The target is an acyltransferase from Blautia, possibly just one domain of it.

Target sequence: MIELADNVRLSFNVTFVTHDGGTWAFRDNKRYADVIRYGKIYVGEHTFIGTGVIIMPGVTIGKRCVIGAGAVITRDIPANSVAVGVPAKVISTTEQYAEKCLKEQRTYNKEEYLRDKRKYLLEWLK

Starting minibinder: GRYEPTFRFRDYGQDYVLTVIIEDRGDSLIVDRRVEIDDVEIPSFEGFSISMRQDGNDLHIRATDDDNPDLHLTATVHLQH

Folding the sequences together gives this model.
Amino acid sequence: MIELADNVRLSFNVTFVTHDGGTWAFRDNKRYADVIRYGKIYVGEHTFIGTGVIIMPGVTIGKRCVIGAGAVITRDIPANSVAVGVPAKVISTTEQYAEKCLKEQRTYNKEEYLRDKRKYLLEWLK
Amino acid sequence: GRYEPTFRFRDYGQDYVLTVIIEDRGDSLIVDRRVEIDDVEIPSFEGFSISMRQDGNDLHIRATDDDNPDLHLTATVHLQH
Repeated sequence: MIELADNVRLSFNVTFVTHDGGTWAFRDNKRYADVIRYGKIYVGEHTFIGTGVIIMPGVTIGKRCVIGAGAVITRDIPANSVAVGVPAKVISTTEQYAEKCLKEQRTYNKEEYLRDKRKYLLEWLK
Repeated sequence: GRYEPTFRFRDYGQDYVLTVIIEDRGDSLIVDRRVEIDDVEIPSFEGFSISMRQDGNDLHIRATDDDNPDLHLTATVHLQH
């Protein structure tokens, strides 16, 4: 089961893994024959998930996270975290990332941005 | 299976076609998207938020834009298993 809360943004080619295929290695053993691993995937509100991210079964990603492109999320990510890599690790808080962005001080025309989001988003994601 | 719920709307004086691409591979769900603006495909456009809730075989999709709160696009995809 997959649930993305309000205002989650997905980039491209995001994979939600719904079953743990690793059970194949031992399911032919009668002790483990009925083991099926599902896990609800939950992504909290306002989280951004970058291009090519893979999210494993049973993972909860908290609210207001930034998940770097190409990350493989194998464990829960606490709210307000920036996580990157394979396997993904938290490298900062969202606030620390926001403060870095503020110091870079964006300049843009807001009315033009709203009229032509495509142009500004393409430049911003470089 | 592959599903392509598509949303058509006008915004900022331009015609948008947003396609949410859902590929159900049994053990995973791959989600992608495609945006066309005035009939031109914009391959790296990320301007919309997408929320989803899976209820059995139904995948409920909502596309929104925080900068345009009146834009509410919904679809339900019935996943075939």

All structures and binding changes here are computed predictions, not experimental observations.

## Design 1: I37L

The first replacement swaps the binder's Ile37, a strand residue with no steady target contact, for leucine. I37L is likely a wash for binding. Leucine reaches the target's Leu122, but trading one greasy side chain for its isomer seems to add little. The starting sequence remains the current lead.

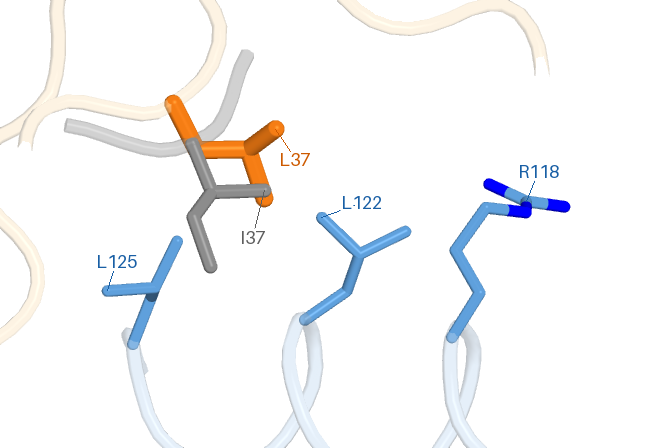
I37L near target Arg118, Leu122 and Leu125, with the old side chain gray, the new one orange and target residues blue. These views use one predicted model apiece and draw its polar contacts as dashes; a bond that most other predictions lack is treated as absent in the text.

## Design 2: P43Y

Pro43, in a binder loop that grazes the target's Phe12, becomes tyrosine. As far as predicted binding goes, P43Y is neutral. The aromatic ring makes no more of Phe12 than proline did, and the replacement is not kept.

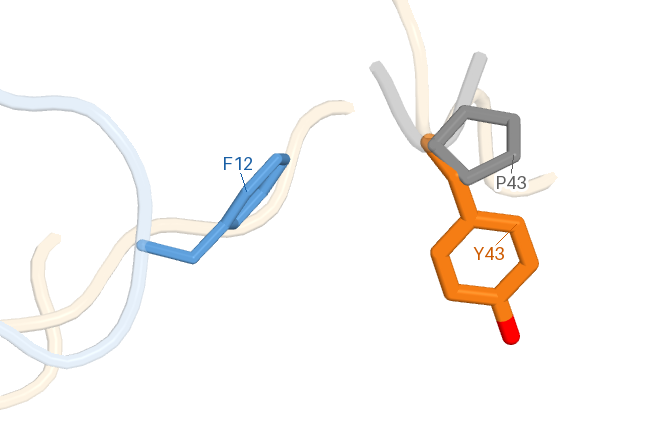
P43Y beside target Phe12.

## Design 3: Y12N

The binder's loop residue Tyr12, which only brushes target Arg115, becomes asparagine. The binding outlook is likely positive, and Y12N enters the current lead. Asn12 has no steady target contact here, while binder Glu46 gains a backbone hydrogen bond to target Arg9. A small polar residue may suit the loop better, but the contacts give no clear explanation.

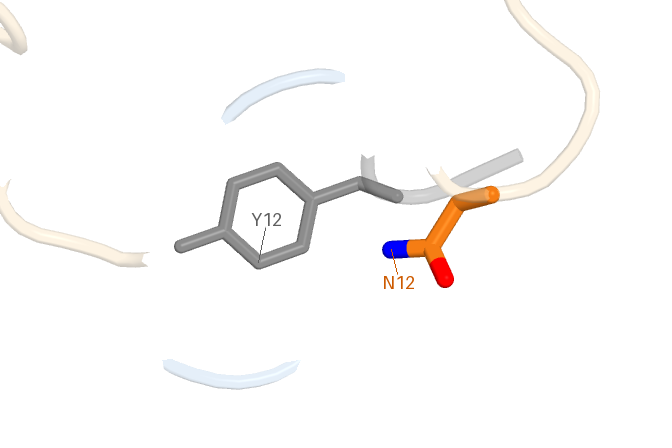
Y12N, with the old binder laid onto the new pose and no target residue close enough to draw.

## Design 4: I30T

Threonine replaces binder Ile30, which rests against target Thr15. The substitution reduces predicted affinity, so isoleucine stays. Thr30 hydrogen-bonds to Thr15 and touches target Asn13, but a bond that water could equally supply may be poor payment for lost nonpolar surface.

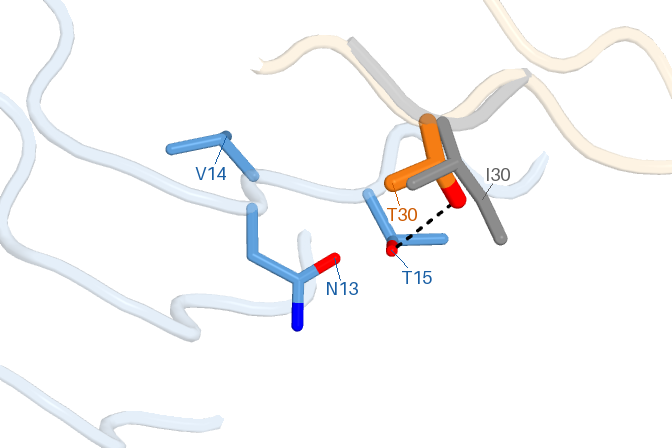
I30T with target Asn13, Val14 and Thr15.

## Design 5: R33E

Binder Arg33 hydrogen-bonds to the backbone of target Leu10 and lies against Phe12. This design reverses its charge with glutamate. The predicted verdict is destabilizing for binding, and the current lead stands. Glu33 still touches Phe12 but loses the hydrogen bond, plausibly because a carboxylate cannot donate to a backbone carbonyl.

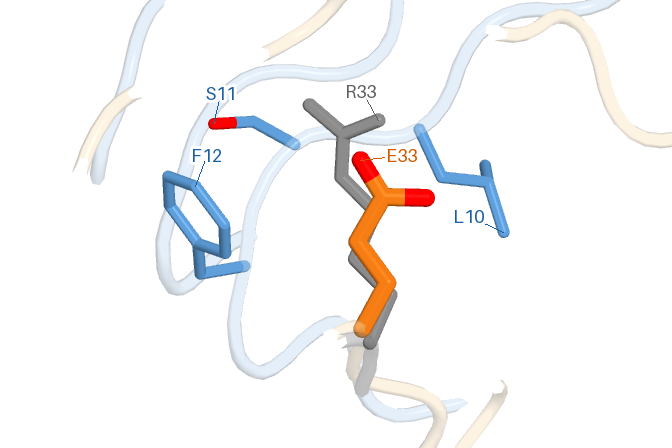
R33E with target Leu10, Ser11 and Phe12.

## Design 6: D65Y

Asp65, a binder strand residue with no steady target contact, becomes tyrosine. D65Y is likely an improvement and joins Y12N in the current lead. Tyr65 hydrogen-bonds to Lys117 on a target helix. The longer side chain probably spans a gap that aspartate could not, despite aspartate's complementary charge.

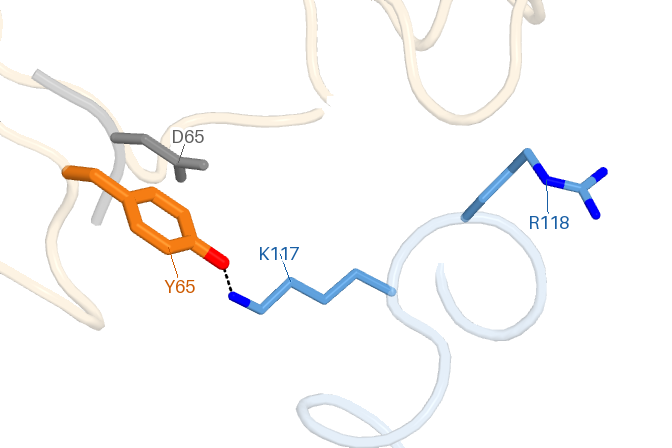
D65Y near target Lys117 and Arg118.

## Design 7: D38E

Binder Asp38 sits in a loop, in faint contact with target Arg118, and is lengthened to glutamate. For predicted binding, D38E is detrimental and is dropped. Glu38 finds no steady partner. Aspartate may support the loop's shape better, though so small a contact change leaves the cause uncertain.

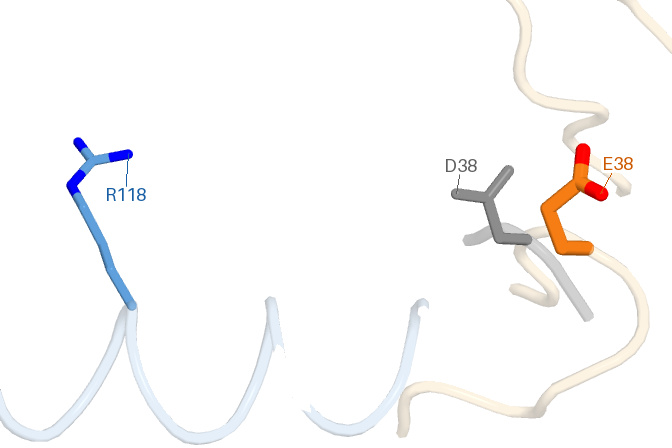
D38E near target Arg118.

## Design 8: L29H

Histidine replaces binder Leu29, which leans on target Ile2 and pairs its backbone with Phe16. The binding outlook is likely negative, so leucine is retained. Both contacts survive, although binder Gln54 loses a hydrogen bond to the Ile2 backbone. A polar ring is probably a poorer neighbor for these hydrophobic residues.

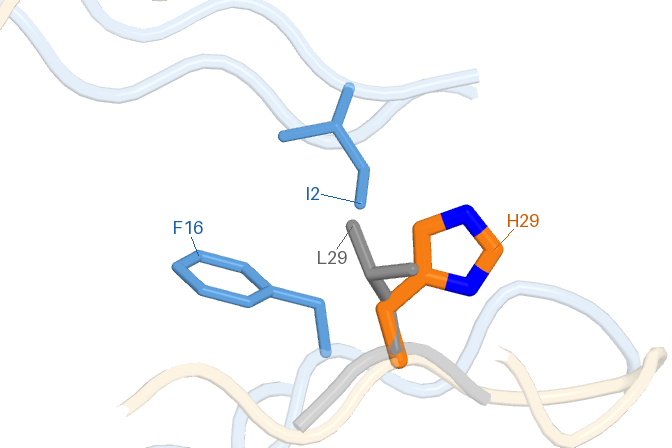
L29H with target Ile2 and Phe16.

## Design 9: S51L

Binder Ser51, a strand residue lightly touching target Leu4, Ala5 and Asp6, becomes leucine. The substitution sharply reduces predicted affinity and is discarded. Leu51 presses against Ala5 and Asp6, while the salt bridge from binder Arg62 to Asp6 disappears, as do hydrogen bonds from binder Ser49 and Gln54. The added bulk seems to crowd a polar patch.

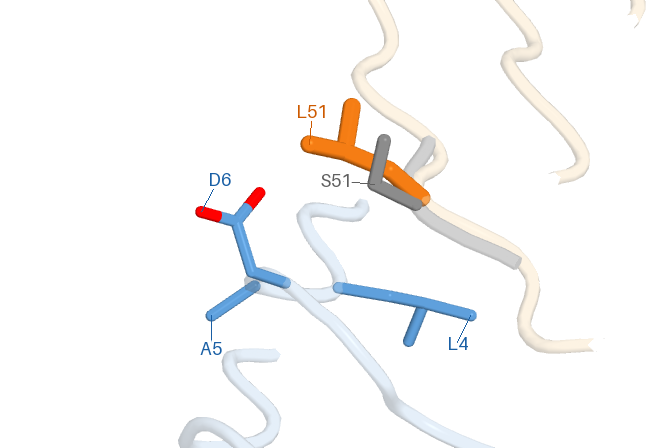
S51L with target Leu4, Ala5 and Asp6.

## Design 10: D32N

Binder Asp32 touches target Phe12 and Asn13 and hydrogen-bonds to the Asn13 backbone. It becomes asparagine. The predicted verdict is stabilizing for binding, and the current lead now carries Y12N, D65Y and D32N.

Asn32 keeps the backbone bond and the Phe12 contact. Nearby, binder Arg33 recovers its bond to Leu10, which had lapsed, and Ser49 switches from target Arg9 to Asn7. A neutral amide probably costs less to withdraw from water than a charged carboxylate.

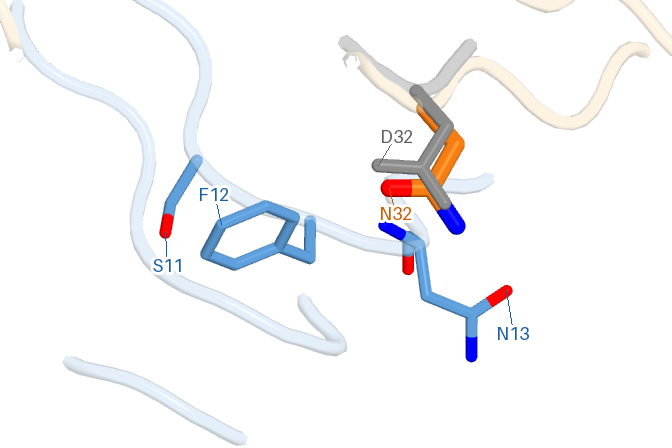
D32N with target Ser11, Phe12 and Asn13.

## Design 11: S49L

Leucine replaces binder Ser49, which sits against target Asn7 and hydrogen-bonds to it. S49L is likely a major setback and is not kept. Leu49 touches Asn7 and Arg9 but has no hydroxyl to offer either, and neighboring binder Ile50 loses contact with target Leu4. As at position 51, a small polar residue appears to fit better.

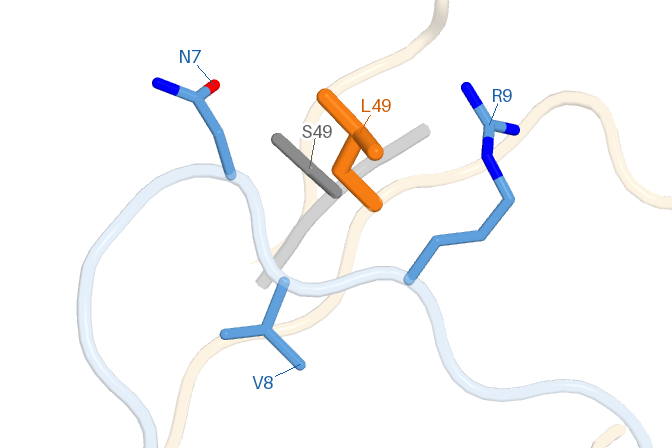
S49L with target Asn7, Val8 and Arg9.

## Design 12: Y16F

Binder Tyr16 lies against target Lys117, and phenylalanine removes just its hydroxyl. As far as modelled binding goes, Y16F is detrimental, leaving the current lead unchanged. Phe16 has no steady target contact, which suggests that the polar tip helps the ring settle beside the lysine.

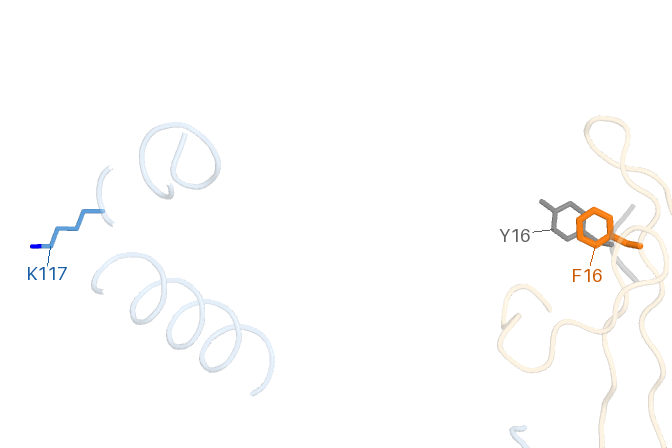
Y16F near target Lys117.

## Design 13: F48W

Phe48, a binder strand residue that skims target Arg9, grows to tryptophan. The binding outlook is likely negative, so phenylalanine stays. Trp48 gains a backbone hydrogen bond to Arg9, but binder Asp11, Gln14 and Tyr16 lose their contacts with target Asp116 and Lys117. The larger ring may shift the binder's seating.

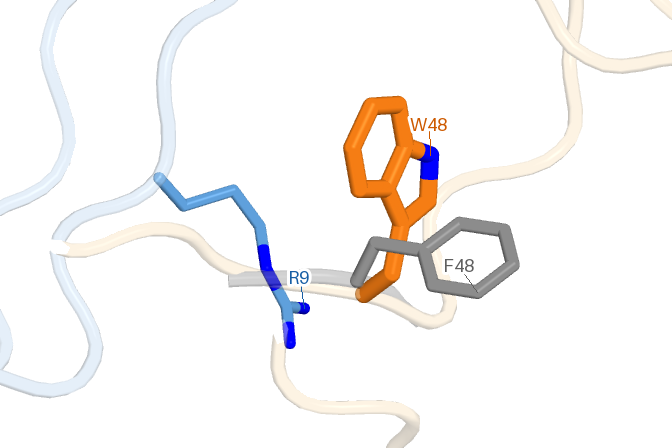
F48W beside target Arg9.

## Design 14: R33I

Binder Arg33, bonded to the target's Leu10 backbone and resting on Phe12, now becomes isoleucine. The substitution greatly reduces predicted affinity and is set aside. Ile33 only grazes target Leu10, Ser11 and Phe12, and the same Asp116 and Lys117 contacts go. Neither glutamate nor isoleucine can donate a side-chain hydrogen bond, and isoleucine also gives up the Phe12 packing, perhaps explaining its larger penalty.

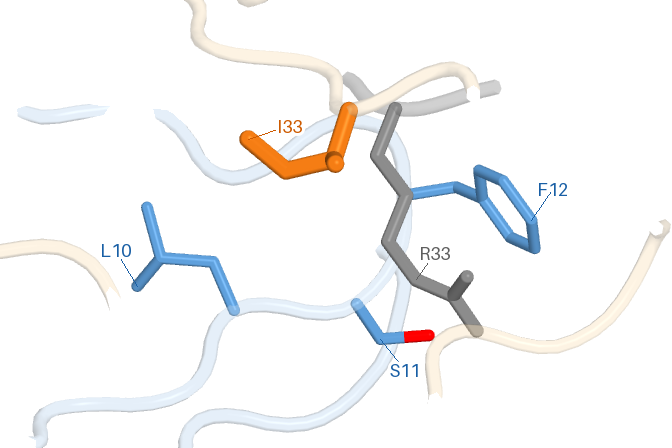
R33I with target Leu10, Ser11 and Phe12.

## Design 15: V31A

Alanine replaces binder Val31, which nestles against target Leu10 and Phe16 while pairing its backbone with Asn13 and Val14. The predicted verdict is destabilizing for binding, so valine remains. The backbone pairing holds, but both side-chain contacts vanish, probably leaving a hydrophobic gap. The Asp116 and Lys117 contacts are lost here too.

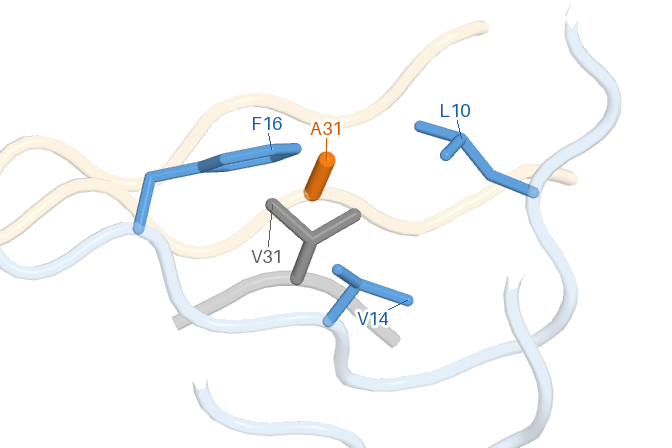
V31A with target Leu10, Val14 and Phe16.

## Design 16: D11Y

Binder Asp11, which forms a salt bridge with target Lys117, becomes tyrosine. D11Y is likely a setback and is not adopted. Tyr11 makes no steady target contact, and binder Gln14 and Tyr16 lose their partners as well. The missing charge pair is a plausible cause, although these contacts also lapse after replacements elsewhere.

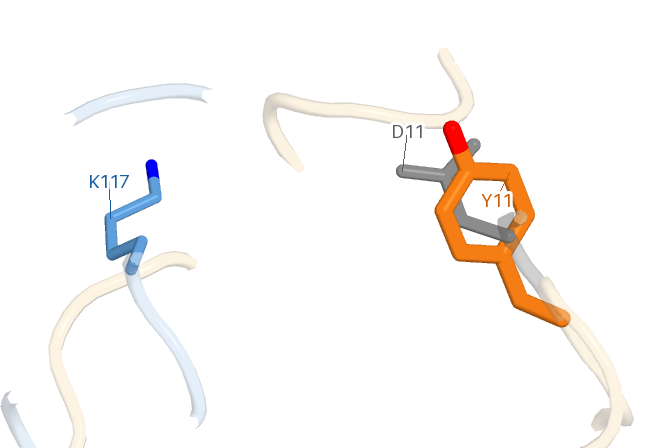
D11Y near target Lys117.

## What this target wants

The best design combines Y12N, D32N and D65Y. It is predicted to bind far better than the starting minibinder, and its modelled interface is confident.

Final sequence: GRYEPTFRFRDNGQDYVLTVIIEDRGDSLIVNRRVEIDDVEIPSFEGFSISMRQDGNDLHIRATYDDNPDLHLTATVHLQH

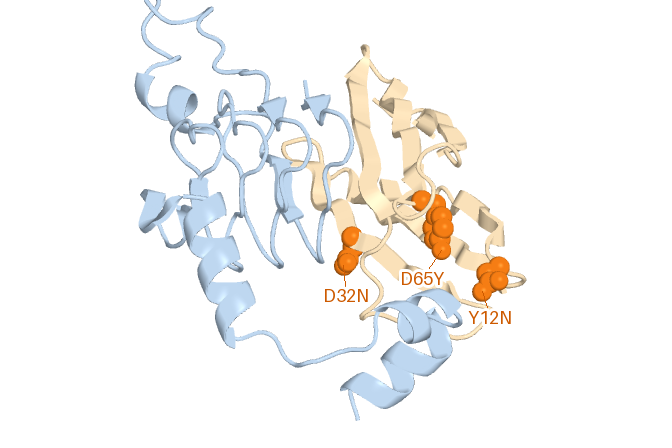
The final complex, with the target pale blue, the binder pale orange and side chains that differ from the start as orange spheres.

The modelled interface rests on backbone pairing. Binder residues 27, 29 and 31 bond along the target from Asn13 to His19, while 50, 52 and 54 pair with target Val8, Leu4 and Ile2. On this framework, the predictions favor hydrophobic side chains at binder Leu29, Ile30 and Val31, a neutral amide at 32, and a long hydrogen-bond donor, arginine, at 33. They favor small, polar serines at 49 and 51, preserving binder Arg62's salt bridge to target Asp6.

A second patch centers on target Lys117, where the predictions favor binder Asp11 for charge pairing and tyrosines at 16 and 65. Binder Asn12 is also preferred, and in the final model it bonds to the backbone of target Arg115. Nearby, binder Ile42 and Phe45 cover target Leu121.

The predictions argue against leucine at either serine, polar or smaller residues in the hydrophobic stretch, losing Arg33, and enlarging Asp38 or Phe48. An extra contact alone is a poor guide, since several replacements gain one and still lower predicted affinity.